# Mutating a nanobody against a Chelatococcus DNA transformation protein

The target, a Chelatococcus DNA transformation protein or possibly one domain of it: MRDADDIAELFAPFRPVGIRRMFGGLGIYAEGKMFALAVDGEVYLKTDAAFAEALGHLGSRPFAYARKDGRVVTLSYWLLPDAAYDEPDMLADLSARALSIAGARP

The starting nanobody: EVQLVESGGGVVQPGGSLRLSCVASRITFSNNIMAWYRQTPGNQRDWLATILSRRFSFYADSVKGRFTVSRDNAKNTVYLQMNSLRPEDTALYYCRDFDHGYWGQGTLVTVSS

Here is the predicted structure of the unmutated complex.
Amino acid sequence: MRDADDIAELFAPFRPVGIRRMFGGLGIYAEGKMFALAVDGEVYLKTDAAFAEALGHLGSRPFAYARKDGRVVTLSYWLLPDAAYDEPDMLADLSARALSIAGARP
Amino acid sequence: EVQLVESGGGVVQPGGSLRLSCVASRITFSNNIMAWYRQTPGNQRDWLATILSRRFSFYADSVKGRFTVSRDNAKNTVYLQMNSLRPEDTALYYCRDFDHGYWGQGTLVTVSS
């Protein structure tokens, strides 16, 4: 999943999304909030601790990247499970949860 | 105070079925992630099944095809239908509300001849 049209189609079962380019990928927005990102053909959803634990049972993992100094940074965005790409109700359910988390005050 | 109360455990023969219930007080389940776990003495709790707010569900390999999780948000209730029970399914069964971090007290299932 690499371009904006593919991402818009992926999230259609959930709702129309906004898509903006960002460092190395795309930010995915609804209600003015970034709830997902796409990097290197993979989609990641915004998480909190509870949602991350649930996604871990589906084989998901956090988005991580290496800084120039070699340290690894992990973000609170976890890999969209492969099954969600072919299951619209699953995609919508997971996306709704991610958006709710993105909307919560820090 | 929110409480989760599991029920429906009991003694059943191998190959039998049971349906567990988990009822919450003082909260609405409409957006909660709910799950079932089980525990044998001396071991950690094992994850069995998760159900999302829009009823998508998924399972540990050990129970896939035999157990089904479901929810009735109007009744603040989550169910675990257990079929084709085996002696190794004997355990204390817990439900969990991931969003609030709550656990139930557990309900005992014994599978024996």

The site was mostly helical, spanning target residues Asp48 to Leu58 and Asp89 to Arg97. It combined nonpolar side chains (Ala50, Phe51, Ala54, Leu58, Met90, Leu94) with His57 and the charged Asp48, Glu53, Asp89, Asp93 and Arg97. Numbering is sequential along each chain and follows no antibody scheme.

All structures and binding outcomes here were predicted by a model, and none was measured. Each mutant was made from the baseline, the best design so far, and compared with it.

## L52F

The nanobody's Leu52, in CDR2, rested against target Leu94. With phenylalanine there, the mutant scored about level with the baseline and was not kept. The ring also reached target Leu58, but the neighboring binder Ser53 lost its hydrogen bond to target Asp93, perhaps cancelling the benefit.

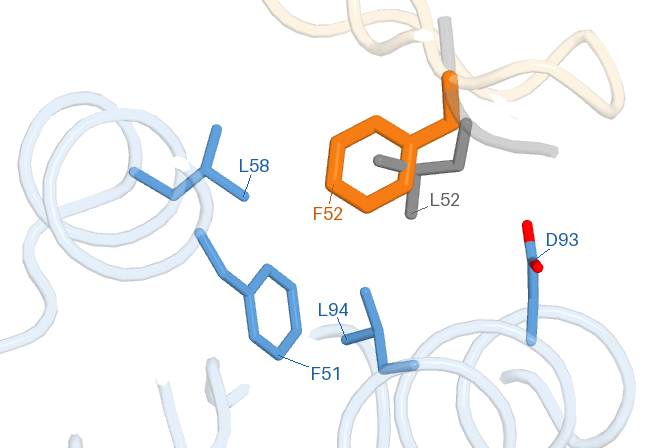
L52F near target Phe51, Leu58, Asp93 and Leu94, with the old side chain gray, the new one orange and the target blue. Dashes in these pictures mark polar contacts in a single prediction; some don't hold up in repeat predictions, and the text doesn't count them.

## F98L

In CDR3, Phe98 lay across target Ala50, Glu53, Ala54 and His57. The leucine mutant scored above the baseline and replaced it. Leu98 kept these contacts except His57, which now formed a hydrogen bond with the binder's framework Tyr37. Leucine may fit better than a ring against this alanine-lined stretch of helix.

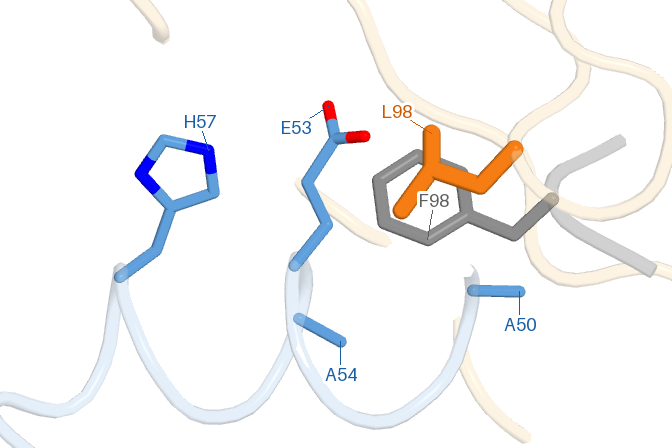
F98L beside target Ala50, Glu53, Ala54 and His57.

## S53D

By now, Ser53 in CDR2 only grazed target Asp93. Aspartate scored on a par with it, so serine stayed. Asp53 formed a salt bridge with target Arg97, but binder Arg55 lost its bridge to target Asp89 and binder Tyr37 its bond to target His57. Gains and losses probably offset each other.

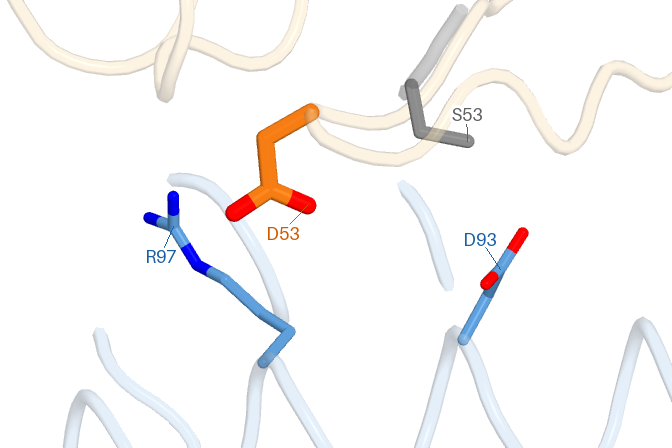
S53D with target Asp93 and Arg97.

## I33K, T50Q and D99V

Binder Ile33, in CDR1, touched target Ala50, Phe51, Ala54 and Arg97, while binder Thr50 brushed target Ala54 and His57. Binder Asp99 paired with target Arg97, despite lying near the like charge of target Asp48. The triple mutant scored far below the baseline and could not be placed reliably. Putting lysine against a largely nonpolar patch and removing a salt bridge could both hurt, but no single cause was isolated.

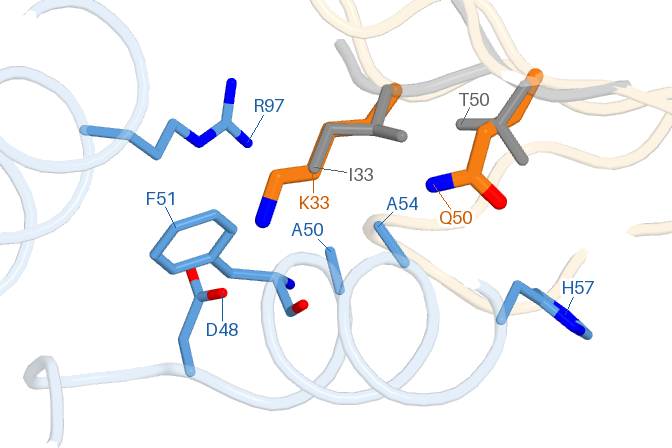
I33K and T50Q, laid onto the earlier design's pose, with target Asp48, Ala50, Phe51, Ala54, His57 and Arg97.

## S53T

Binder Ser53, with its marginal contact to target Asp93, next became threonine. This mutant scored above the baseline and was carried forward. Thr53 both hydrogen-bonded to Asp93 and packed against it, and binder Arg55 gained a hydrogen bond to the backbone of target Asp89. The added methyl group may have held the hydroxyl in a useful orientation.

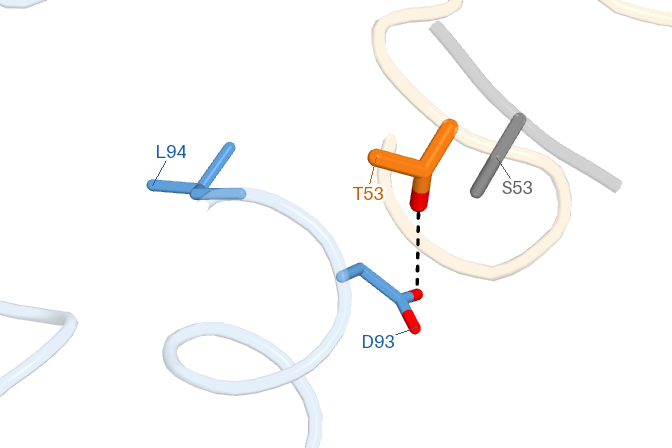
S53T near target Asp93 and Leu94.

## N32D, L52F and F56L

Asn32 in CDR1 had no lasting contact with the target. In CDR2, Leu52 touched target Phe51 and Leu94, and Phe56 touched target Asp89 and Met90. Scoring above the baseline, the combination took its place.

Binder Asp32 stayed off the interface, Phe52 extended its reach to target Arg97, and Leu56 settled against target Met90 and Leu94. L52F alone had been neutral in the starting design, so the ring may have needed its new neighbors, or the gain may have come from the other mutations.

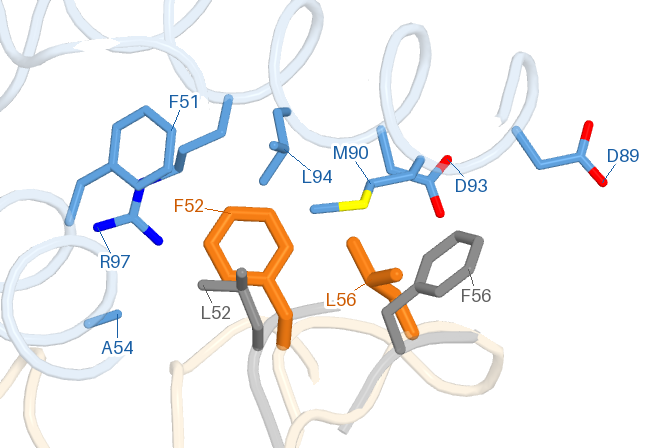
L52F and F56L among target Phe51, Ala54, Asp89, Met90, Asp93, Leu94 and Arg97.

## F58I

The binder's Phe58, in CDR2, packed against target Leu58 and Met90. Isoleucine scored below the baseline and was dropped. It still met Leu58 but no longer Met90, suggesting that it was too short to span this nonpolar patch.

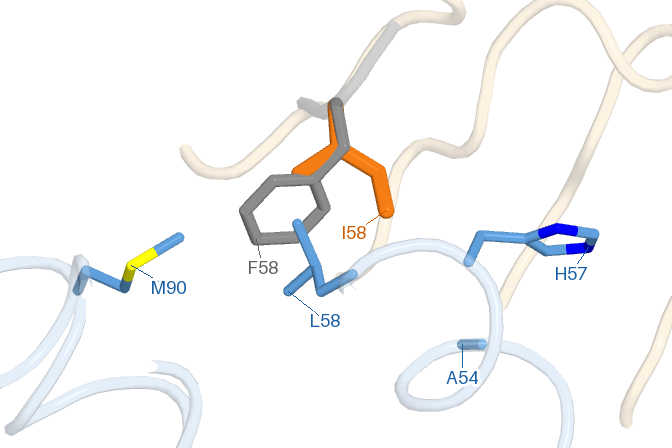
F58I with target Ala54, His57, Leu58 and Met90.

## F29I and L56I

Phe29 in CDR1 made no consistent target contact, while binder Leu56 leaned on target Met90 and Leu94. With isoleucine at both positions, the mutant scored above the baseline and became the new one. Ile56 touched target Asp89, Met90 and Asp93, and binder Phe52 also reached Asp93, although binder Ile33 lost target Phe51 and Ala54. A better CDR2 fit is plausible, but Ile29, still off the interface, could have helped indirectly.

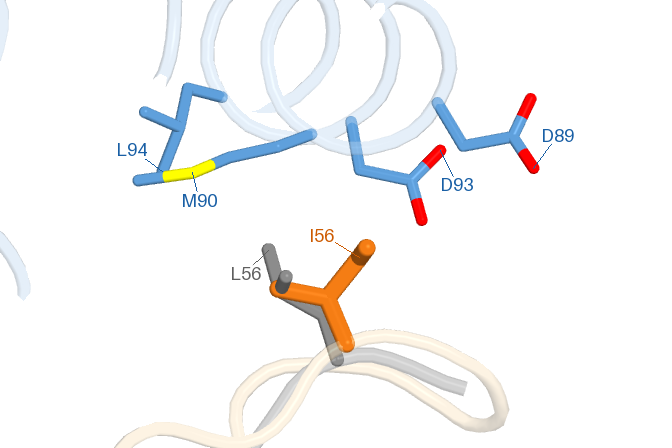
L56I near target Asp89, Met90, Asp93 and Leu94.

## D99W

Asp99 in CDR3 formed a salt bridge with target Arg97 while sitting close to target Asp48. The tryptophan mutant scored far below the baseline, with no dependable binding mode. Losing the bridge and adding bulk probably outweighed any relief from charge repulsion.

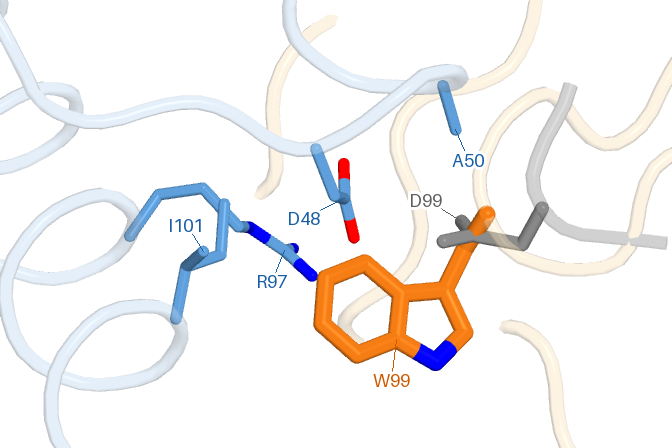
D99W with target Asp48, Ala50, Arg97 and Ile101.

## R96T

Arg96, also in CDR3, made a salt bridge with target Glu53. Threonine scored far below it and left the docking uncertain. A short, neutral side chain cannot reproduce that ion pair, which likely helped anchor the loop.

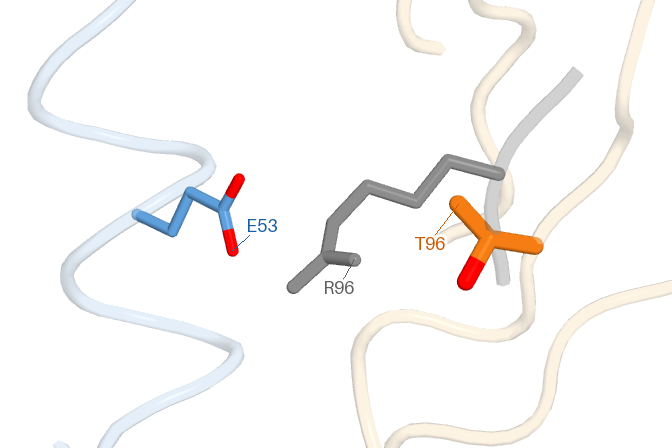
R96T and target Glu53.

## F52E, F58S and L98Y

Binder Phe52 touched target Phe51, Asp93, Leu94 and Arg97, and binder Phe58 covered target Leu58 and Met90. Binder Leu98 met target Ala50, Glu53 and Ala54. Changed together, they gave a mutant that scored far below the baseline and had no convincing pose. Much of the hydrophobic contact surface had become more polar, a likely cause that cannot be assigned to any one mutation.

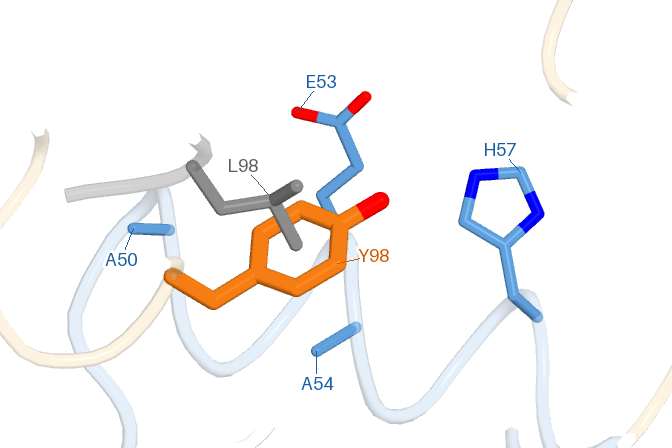
L98Y beside target Ala50, Glu53, Ala54 and His57.

## R55I and F58E

In CDR2, Arg55 formed salt bridges with target Asp89 and Asp93, and Phe58 sat on target Leu58 and Met90. The double mutant scored far below the baseline, and its position on the target was unresolved. It removed a positive charge from an acidic patch and brought a negative one to a nonpolar patch, either of which might explain the fall.

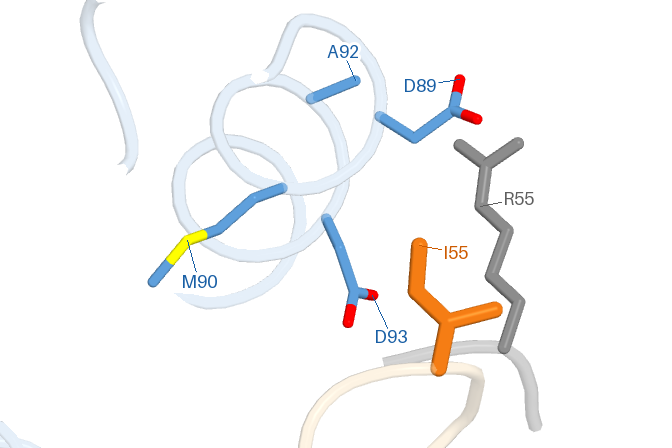
R55I with target Asp89, Met90, Ala92 and Asp93.

## I56T and L98F

Binder Ile56 contacted target Asp89, Met90 and Asp93, and binder Leu98 contacted target Ala50, Glu53 and Ala54. This mutant scored below the baseline and was set aside. Thr56 gained hydrogen bonding to target Asp93, and Phe98 regained target His57, but binder Tyr37 lost a hydrogen bond to target Glu53. The result agreed with the earlier preference for leucine at 98, though threonine may have contributed.

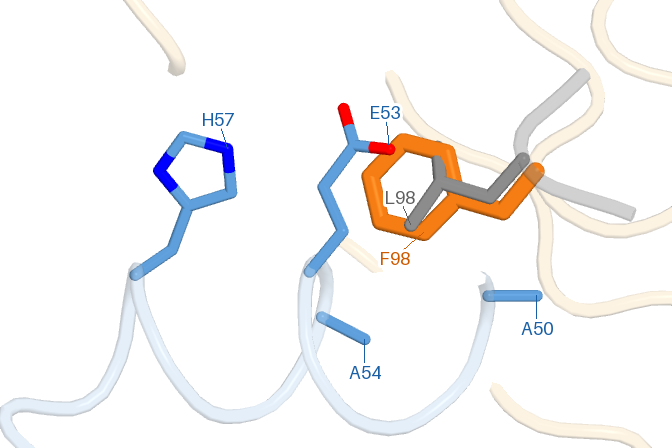
L98F against target Ala50, Glu53, Ala54 and His57.

## L98I

Binder Leu98, lying on target Ala50, Glu53 and Ala54, was exchanged for its isomer. The mutant scored far below the baseline. Ile98 missed Glu53, and binder Phe52 lost target Phe51 and Arg97. Isoleucine branches closer to the backbone, which may have shifted how the whole nanobody sat.

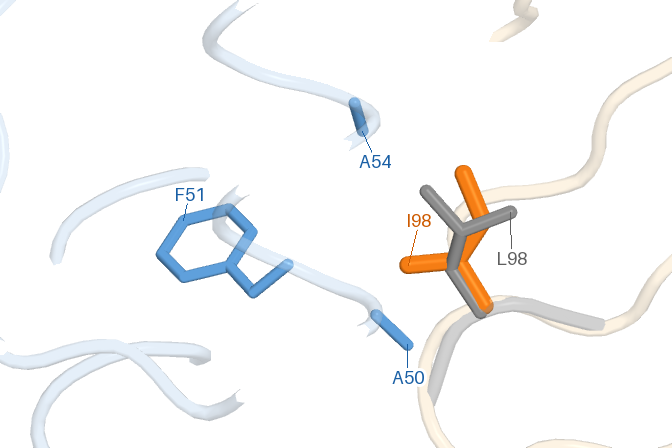
L98I, with the old binder laid onto the new pose, near target Ala50, Phe51 and Ala54.

## F58Y

A hydroxyl was added to binder Phe58, the ring on target Leu58 and Met90. Tyrosine scored far below phenylalanine. It kept the same partners, so its own contacts did not explain the drop. Binder Phe52 lost target Asp93 and Arg97, and the hydroxyl may have been awkward to accommodate in nonpolar surroundings.

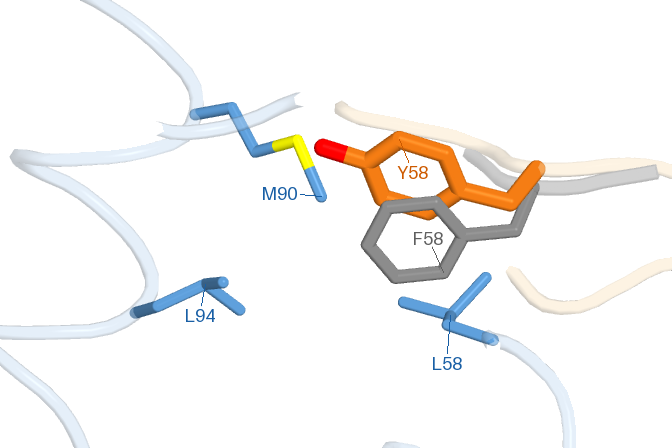
F58Y with target Leu58, Met90 and Leu94.

## F58V

The same binder ring, bridging target Leu58 and Met90, was next replaced with valine. The result scored far below the baseline. Like isoleucine, valine retained only Leu58, and binder Phe52 again lost target Asp93 and Arg97. This supported the idea that the position needed phenylalanine's reach.

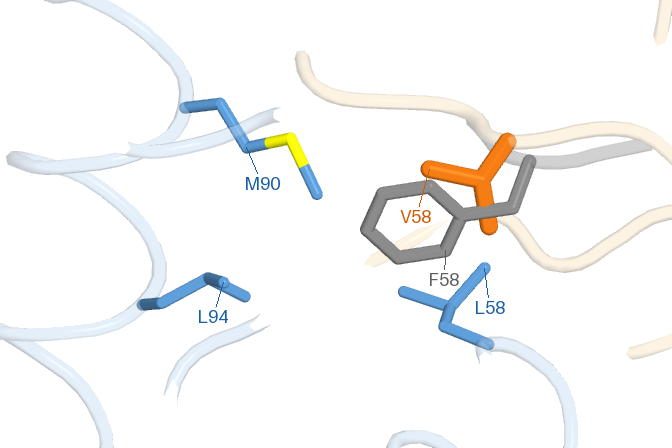
F58V with target Leu58, Met90 and Leu94.

## F52L and L98V

Binder Phe52 met target Phe51, Asp93, Leu94 and Arg97, while binder Leu98 met target Ala50, Glu53 and Ala54. With both shortened, the mutant scored below the baseline and was not retained. Leu52 gave up Asp93 and Arg97, Val98 gave up Ala54, and binder Phe58 slid off target Met90. Poorer packing probably mattered, though the two mutations' effects could not be separated.

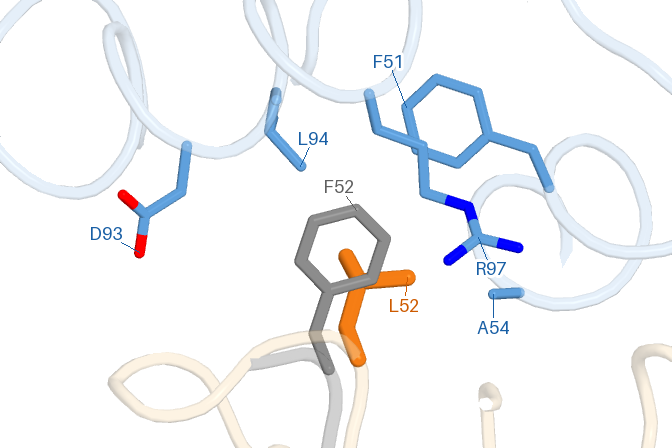
F52L near target Phe51, Ala54, Asp93, Leu94 and Arg97.

## The final design

The best design carried F29I, N32D, L52F, S53T, F56I and F98L. It scored far above the starting nanobody, with a confidently predicted interface.

Its sequence: EVQLVESGGGVVQPGGSLRLSCVASRITISNDIMAWYRQTPGNQRDWLATIFTRRISFYADSVKGRFTVSRDNAKNTVYLQMNSLRPEDTALYYCRDLDHGYWGQGTLVTVSS

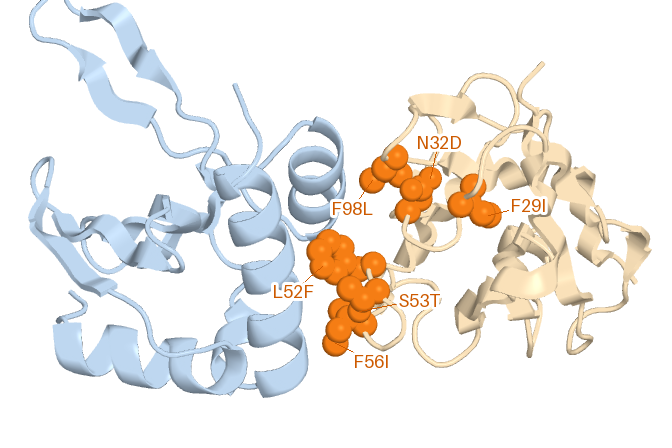
The final complex, with the target pale blue, the binder pale orange and side chains that differ from the start as orange spheres.

## What this target wants from a binder

The predictions favored closely fitted nonpolar side chains. Binder position 58 did best with phenylalanine across target Leu58 and Met90, and position 98 with leucine over target Ala50 and Ala54. Phe52 on target Phe51 and Leu94, and Ile56 on target Met90, belonged to the best combination, although their individual benefits were not established. Binder Ile33 touched target Ala50 and Arg97, while framework Tyr37 and Trp47 met target His57.

Around this core, the predictions favored complementary polar groups: binder Arg96 for target Glu53, Asp99 for target Arg97, and Thr53 for target Asp93. Binder Arg55 paired with target Asp89 and Asp93, but was never mutated alone.

They argued against removing the charges at binder positions 96 and 99, shrinking Phe58 or making it polar, and replacing Leu98 with a ring or a side chain branched near the backbone. Even changes as small as F58Y and L98I carried large predicted costs.